Some stretches of protein surface are neither greasy nor polar but both at once, and a binder has to satisfy the two together. That is the problem here. The target is a PDZ domain-containing protein from Lophotrochozoa, and PDZ domains are small folds best known for gripping the tail ends of other proteins. The site runs from the flexible start of the chain across neighboring strands to the tip of a helix. Leucines offer oily contact, while charged and hydrogen-bonding groups sit between them and penalize a binder that brings only grease.

The target's sequence: MSLLTLEAKLERTEPGTPWGFRMQGGKDFSSPLTIQRVNPGSLAAKCGLQVGDIILKIGNTDTNTLRHKEAQNSILQAGNRLDLLLQR

The binder is a nanobody, a single antibody domain that makes contact mostly through three loops, CDR1 to CDR3. Residues are counted straight along each chain.

The starting nanobody: EVQLVESGGGLVQPGGSLRLSCAASGSDFDILVMAWYRQAPGKGRELVAGINFLGWTKYADSVKGRFTISRDNAKNTLYLQMNSLRPEDTAVYYCAFDVKSRRTGKIPDYWGQGTLVTVSS

The two are predicted to dock like this:
Amino acid sequence: MSLLTLEAKLERTEPGTPWGFRMQGGKDFSSPLTIQRVNPGSLAAKCGLQVGDIILKIGNTDTNTLRHKEAQNSILQAGNRLDLLLQR
Amino acid sequence: EVQLVESGGGLVQPGGSLRLSCAASGSDFDILVMAWYRQAPGKGRELVAGINFLGWTKYADSVKGRFTISRDNAKNTLYLQMNSLRPEDTAVYYCAFDVKSRRTGKIPDYWGQGTLVTVSS
Repeated sequence: MSLLTLEAKLERTEPGTPWGFRMQGGKDFSSPLTIQRVNPGSLAAKCGLQVGDIILKIGNTDTNTLRHKEAQNSILQAGNRLDLLLQR
Repeated sequence: EVQLVESGGGLVQPGGSLRLSCAASGSDFDILVMAWYRQAPGKGRELVAGINFLGWTKYADSVKGRFTISRDNAKNTLYLQMNSLRPEDTAVYYCAFDVKSRRTGKIPDYWGQGTLVTVSS
């Protein structure tokens, strides 16, 4: 067993292109914000996101302060670049 | 640069308790994860417990319910409370800090020199 933190830097050419992952958890669920699904062939898959990754930061925002919908909004407002800090 | 100094190791009977401390010194840095590893004679170094900057913890199955990791963020000090110790917990215990993710590596950035824990009758 090991403890691993990773940066993921996702880029897209337009905001309408989906990142290709889904999350579960958040402050309102009293559980870590965690990647639930990674769509095959997506930007998320190509950047190496994996189901079970805990999302520690979205950009500069610590995720322990975010309700689920706030985390979704933070990702939506990322524009063409999305920086995530993950714990695997 | 970060320097880590462990303390609290020693000889203890099975069923006993020890509390390990790890004091960190150095320039300001963003600590992402603090962890305890151990290495028994003839074995590789293994993760015992970790705590990230959000306060979330992870434990090896062999120590769950017996060991508790904690930290004092103001002092950059990491603790490991070890209860119900068993002979198989005998090892050199190392603290390790991972600061600012700079790679995909599984090896923390900074390691202490280790403190010996011996559990024997």

No one has measured binding here; the structures and the effects of every edit are a prediction model's output.

In the starting model, CDR2 does much of the work. The binder's Phe53 lies against the target's Leu56, Lys57 and Leu85, Leu54 reaches Leu56, Asp62 and Asn64, and Asn52 hydrogen-bonds to Gln87. In CDR1, Val33 touches the target's Leu3. In CDR3, Asp98 hydrogen-bonds to Thr5. This design is the first parent, and each mutant is compared with the parent of its moment.

The first mutant carries F53E, in CDR2. It is predicted to impair binding, so the parent stays. Phe53 covers target residues Leu56, Lys57 and Leu85; with Glu53 the model finds no arrangement it trusts. A charged side chain probably makes a poor partner for the two leucines, even with a lysine of opposite charge nearby.

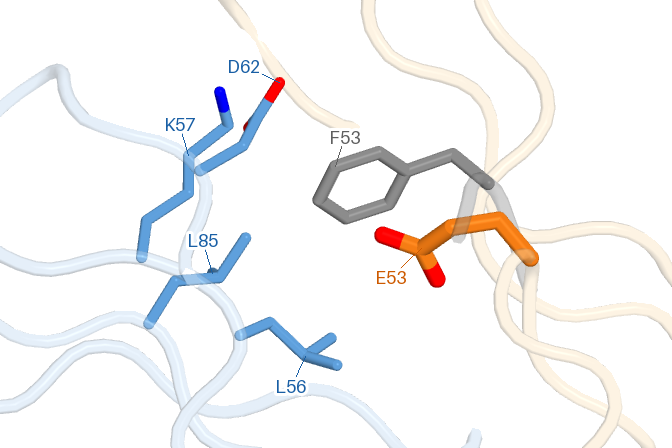
Close-up of F53E, with the old side chain in gray, the new one in orange and the target's Leu56, Lys57, Asp62 and Leu85 in blue. Dashes in these pictures mark polar contacts in a single prediction; only those that persist from model to model count as bonds in the text.

The next edit is A35F, in CDR1. It is predicted to impair binding severely, and the parent is kept. Ala35 only grazes the target's Leu3, and once Phe35 replaces it the predicted complex loses its definition. The likely trouble is size: a large ring goes where a single methyl group was.

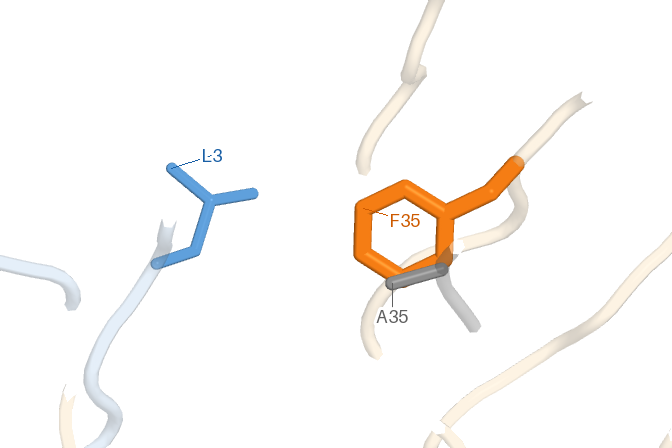
Close-up of A35F beside the target's Leu3.

D98E follows, in CDR3. This mutant is predicted to improve binding and becomes the parent. Asp98 already hydrogen-bonds to the target's Thr5; Glu98 keeps that bond and also rests against the same residue. The charge is unchanged and the side chain is one carbon longer, which may be what gives it the extra contact.

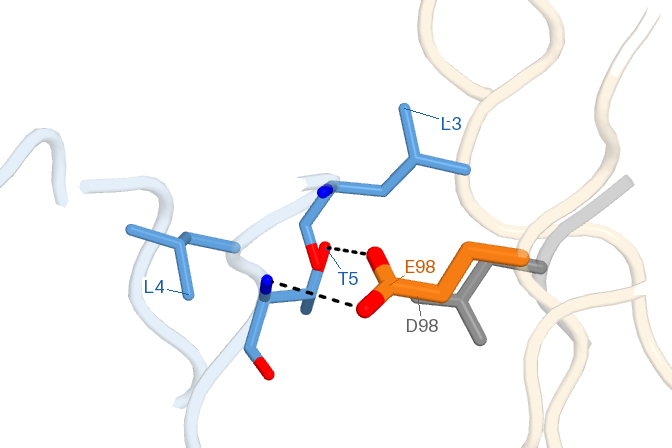
Close-up of D98E, with the target's Leu3, Leu4 and Thr5.

At the same position, E98L swaps the acid for an oily side chain of middling size. It is predicted to impair binding severely, so Glu98 stays. The parent's hydrogen bond to the target's Thr5 has no replacement, since a leucine side chain cannot form one, and the model no longer settles on a pose. Losing that polarity is a plausible cause.

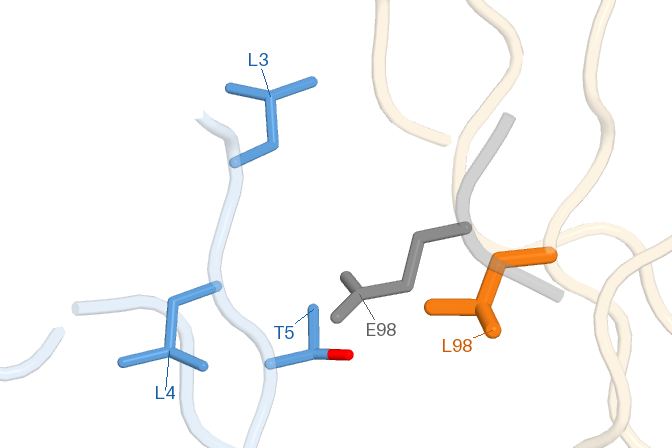
Close-up of E98L, with the target's Leu3, Leu4 and Thr5.

L54I moves to CDR2 and changes only where the side chain branches. Binding is nonetheless predicted to be greatly impaired, and the parent holds. Leu54 sits against target residues Leu56, Asp62 and Asn64, whereas the Ile54 version yields no reliable complex. Both side chains are equally oily, so shape is the natural suspect.

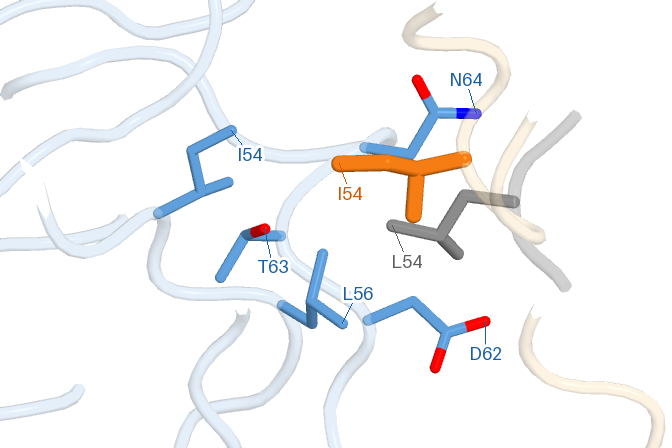
Close-up of L54I, with the target's Ile54, Leu56, Asp62, Thr63 and Asn64.

L54Y puts an aromatic ring with a hydroxyl at that position. It too is predicted to impair binding severely, leaving the parent in place. The contacts of Leu54 with the target's Leu56, Asp62 and Asn64 give way to an uncertain pose. Tyrosine is much bulkier than leucine, and that may be more than this spot accepts.

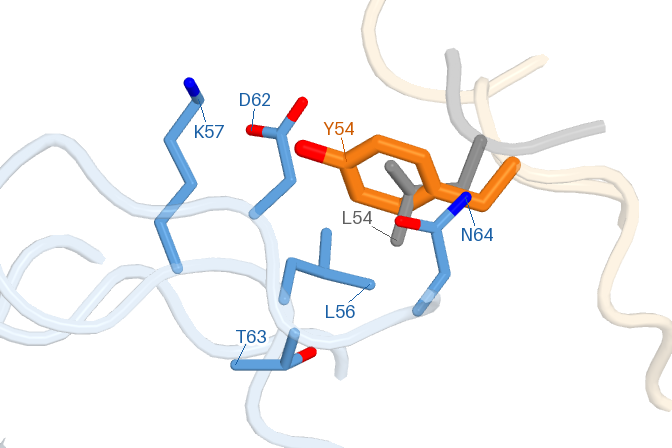
Close-up of L54Y, with the target's Leu56, Lys57, Asp62, Thr63 and Asn64.

I107G, late in CDR3, removes a whole side chain. The mutant is predicted to improve binding and becomes the parent. Ile107 has no lasting contact with the target, and Gly107 merely brushes Leu4. The changes lie elsewhere: the binder's Lys58 hydrogen-bonds to the backbone of the target's Ser2, and Arg103 forms a salt bridge with Glu7. Perhaps the smaller residue lets the loop sit differently, though the contacts alone don't prove it.

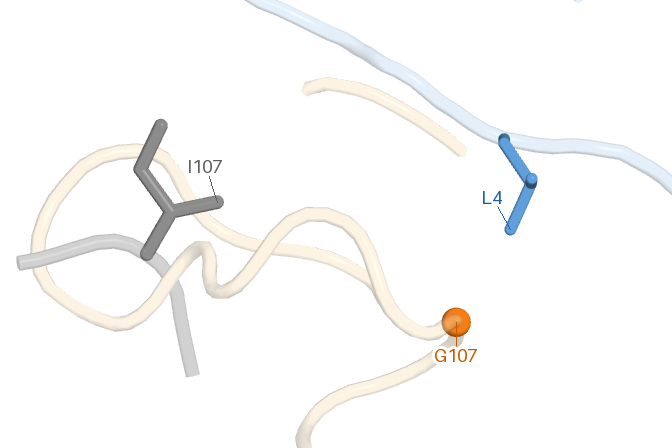
Close-up of I107G, with the old binder laid onto the new pose and the target's Leu4 shown.

L54Y comes up again, now alongside Glu98 and Gly107. It is again predicted to impair binding severely, and the parent is unchanged. Leu54 still touches the target's Leu56, Asp62 and Asn64 before the edit, and Tyr54 still leaves the model without a dependable pose. The altered CDR3 does not make room for the larger ring, if size is indeed the obstacle.

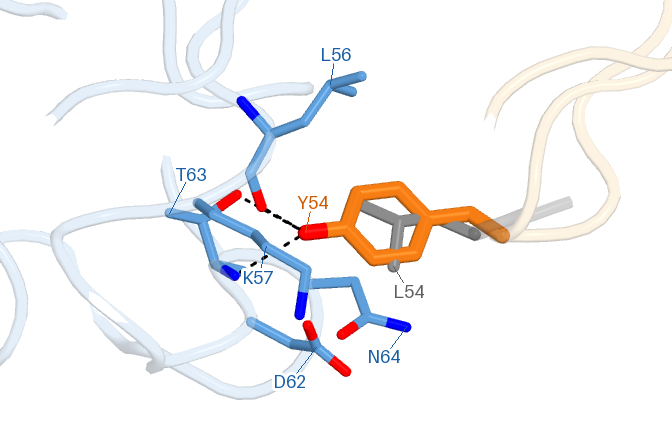
Close-up of L54Y in the newer parent, with the target's Leu56, Lys57, Asp62, Thr63 and Asn64.

L54D places a negative charge at the same point in CDR2. Predicted binding is badly impaired, so Leu54 remains. In the parent it contacts the target's Leu56, Asp62 and Asn64; with Asp54 no pose is convincing. An acid offers little to Leu56 and would probably be repelled by the like charge of Asp62.

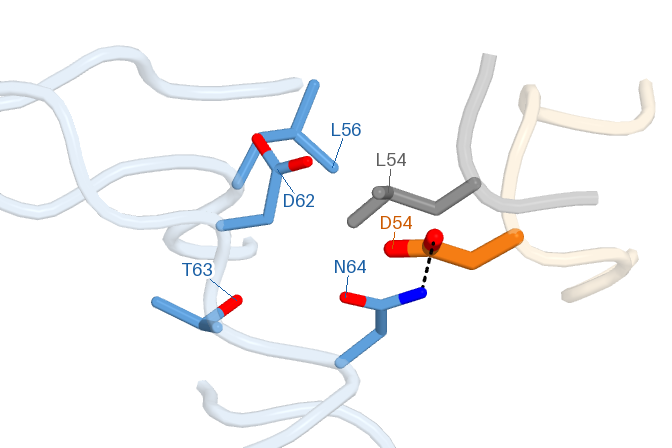
Close-up of L54D, with the target's Leu56, Asp62, Thr63 and Asn64.

N52G strips the side chain from another CDR2 residue. This is predicted to impair binding severely, and the parent stands. Asn52 hydrogen-bonds to the target's Gln87; Gly52 has no side chain with which to do so, and the predicted complex becomes unreliable. The missing polar partner is a reasonable explanation.

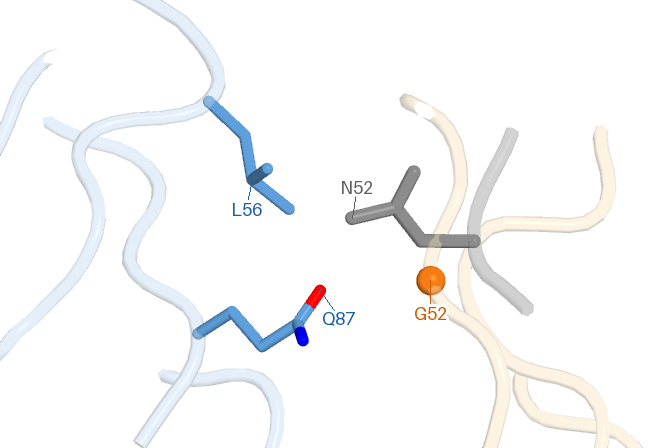
Close-up of N52G, with the target's Leu56 and Gln87.

F53H returns to the position next door and trades one aromatic ring for a smaller, more polar one. It is predicted to impair binding severely, and Phe53 is kept. The parent's contacts with target residues Leu56, Lys57 and Leu85 are replaced by no trustworthy pose. Being aromatic is apparently not enough here; histidine's polarity likely suits the leucines less well.

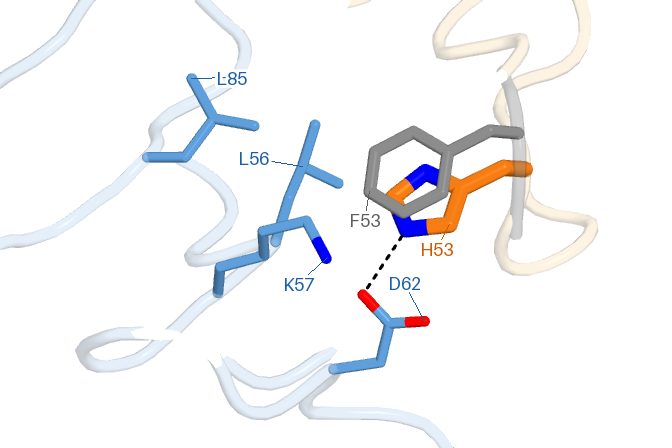
Close-up of F53H, with the target's Leu56, Lys57, Asp62 and Leu85.

L54I is tried once more, in the parent that has Glu98 and Gly107. Binding is again predicted to be greatly impaired, and the parent carries on. This time there is a pose to read. Ile54 keeps the target's Leu56 and Asn64 but loses Asp62. Around it, the binder's Phe53 leaves Leu85, and Trp56 leaves Leu56 and Asn64. A new salt bridge from the binder's Asp30 to the target's Lys57 does not make up for this. The different branching seems to disturb the neighbors too.

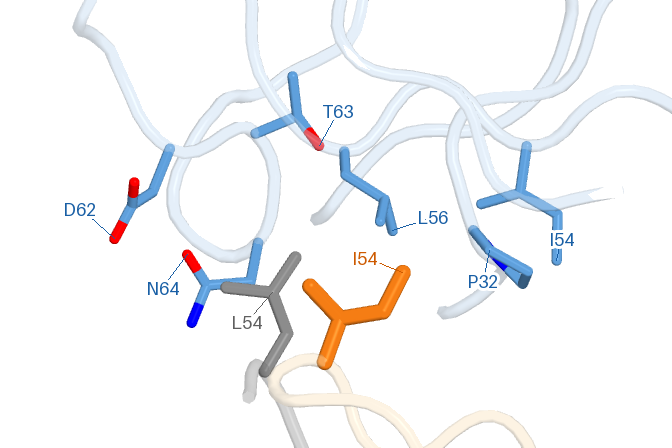
Close-up of L54I in the newer parent, with the target's Pro32, Ile54, Leu56, Asp62, Thr63 and Asn64.

V33I adds a single carbon in CDR1. It is predicted to improve binding greatly and becomes the parent. Val33 touches only the target's Leu3, while Ile33 reaches Leu3, Leu4, Thr5 and Gln87. The binder's Tyr37 also gains a hydrogen bond to the backbone of Leu3, although Trp56 gives up Ile54 and Leu56. The extra oily bulk fits well with the wider contact.

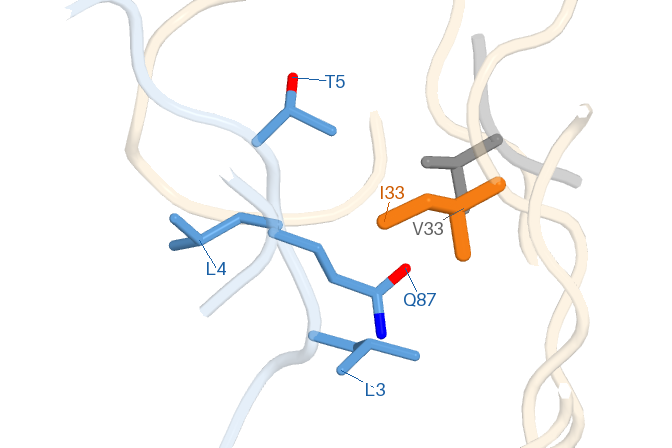
Close-up of V33I, with the target's Leu3, Leu4, Thr5 and Gln87.

E98A cuts the CDR3 acid back to a methyl group. It is predicted to impair binding, so the parent keeps Glu98. That residue touches the target's Leu4 and Thr5 and hydrogen-bonds to both the side chain and the backbone of Thr5. Ala98 has no lasting contact, and Arg103 nearby loses its packing against Thr5 and Glu7. A backbone hydrogen bond from the binder's Gly105 to Thr5 is gained, but seems too little to compensate for the lost polar group.

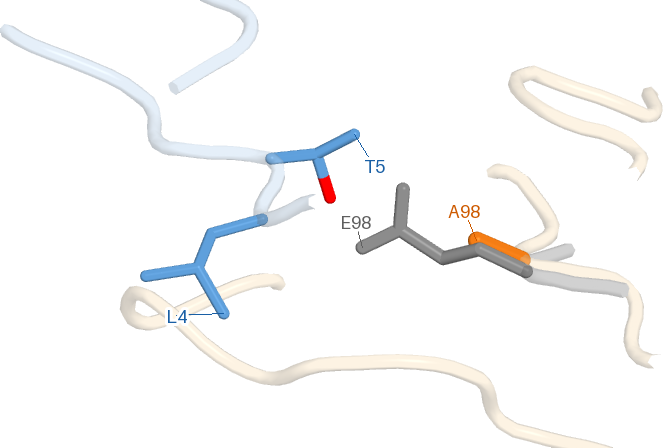
Close-up of E98A, with the target's Leu4 and Thr5.

P108H changes a CDR3 residue at the edge of the interface. It is predicted to impair binding, and the parent is retained. Pro108 comes only marginally near the target's Ser2 and Leu3, and His108 has no stable contact. The binder's Tyr37 also leaves Ser2, and Arg103 no longer packs on Thr5 and Glu7. Why this edit has those effects is not clear from the contacts.

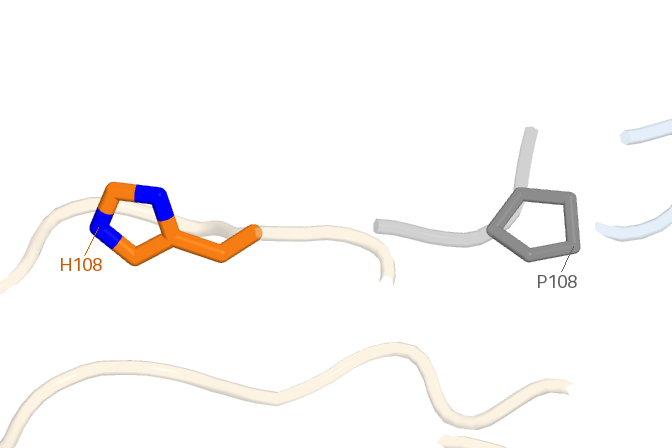
Close-up of P108H, with the old binder laid onto the new pose and no target residue near enough to be drawn.

G107I restores the original isoleucine, now beside Ile33 and Glu98. It is predicted to impair binding severely, so Gly107 stays. Gly107 lies loosely by the target's Ser2, Leu3 and Leu4; Ile107 packs against Glu7 instead. The binder's Arg103 loses its salt bridge with that same glutamate, and its packing there and on Thr5. The bulkier side chain may be displacing the arginine.

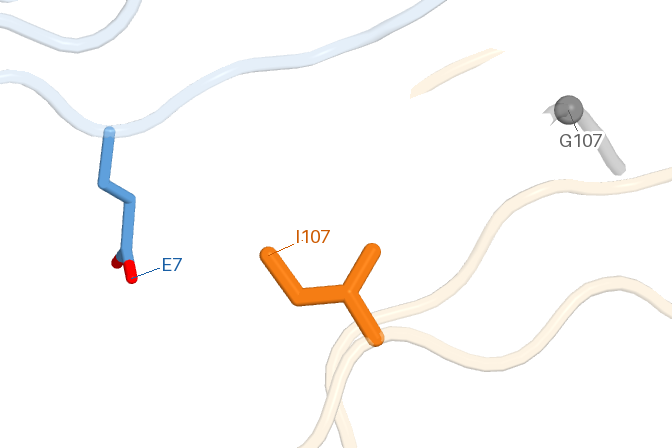
Close-up of G107I, with the old binder laid onto the new pose and the target's Glu7 shown.

P108Q puts a longer, polar side chain beside that glycine. It is predicted to impair binding, and the parent survives. Pro108's slight approach to the target's Ser2 and Leu3 disappears. The binder's Glu98 leaves Leu4, and Arg103 stops packing on Thr5 and Glu7. Lys100 does gain a salt bridge with Glu7, yet the prediction still falls. As with histidine, the contacts show what shifts but not why.

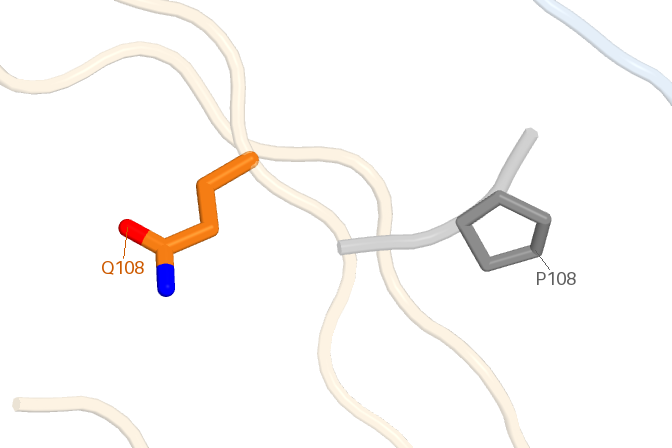
Close-up of P108Q, with the old binder laid onto the new pose and no target residue near enough to be drawn.

L54A shortens the CDR2 leucine. It is predicted to impair binding severely, and Leu54 keeps its place in the parent. Ala54 holds on to the target's Asn64 but no longer reaches Leu56 or Asp62, and the binder's Phe53 loses Lys57 and Leu85. A new hydrogen bond from Arg103 to the backbone of Thr5 does not offset that. Too little oily bulk is the simplest reading.

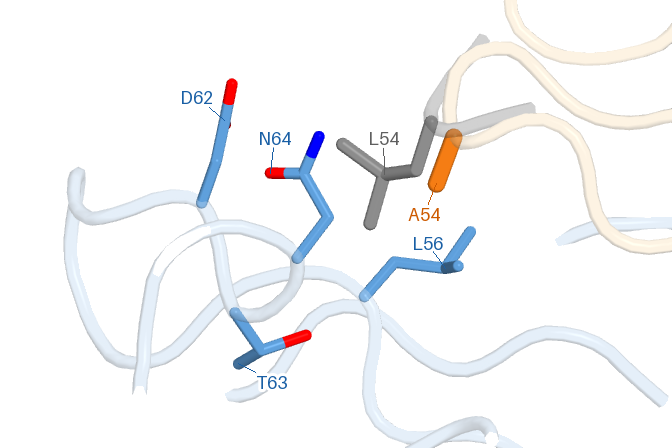
Close-up of L54A, with the target's Leu56, Asp62, Thr63 and Asn64.

The best design overall is therefore the parent with V33I, D98E and I107G, predicted to bind much better than the starting nanobody.

The final nanobody: EVQLVESGGGLVQPGGSLRLSCAASGSDFDILIMAWYRQAPGKGRELVAGINFLGWTKYADSVKGRFTISRDNAKNTLYLQMNSLRPEDTAVYYCAFEVKSRRTGKGPDYWGQGTLVTVSS

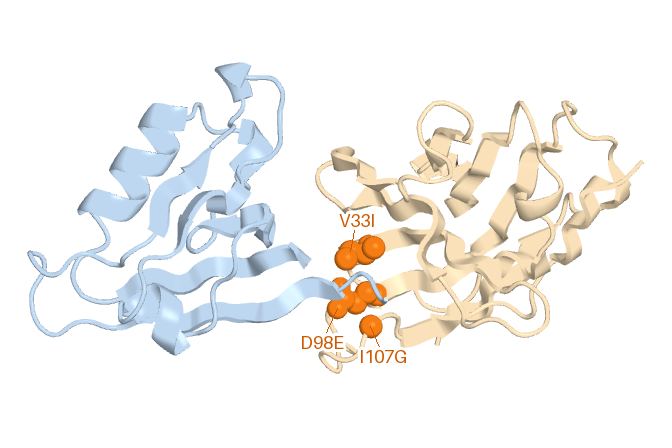
The whole final complex, target in pale blue and binder in pale orange, with the side chains that differ from the start as orange spheres.

What the predictions favor is a binder that matches this site's mixture piece by piece. Position 54 wants leucine itself: isoleucine, tyrosine, aspartate and alanine all fare much worse. Position 53 wants the oily ring of phenylalanine over Leu56 and Leu85, not a charge or a histidine. Asn52 appears valuable for its hydrogen bond to Gln87, though only glycine is tested in its place. At position 33, isoleucine spreads over the target's first strand better than valine does.

CDR3 supplies the polar half. Position 98 favors an acid that can hydrogen-bond to Thr5, with glutamate ahead of aspartate, and leucine and alanine both losing out. Arg103, never edited itself, pairs with Glu7 in the final model. That pairing seems to depend on a small residue at 107, where glycine beats isoleucine in both directions. Proline at 108 is preferred to histidine or glutamine, for reasons the contacts leave open.

The things to avoid are bulk at position 35, where phenylalanine does badly, polar or charged replacements for the CDR2 Phe-Leu pair, and oily replacements for the acid facing Thr5. A new salt bridge is no guarantee either: two mutants gain one and are still predicted to bind less well.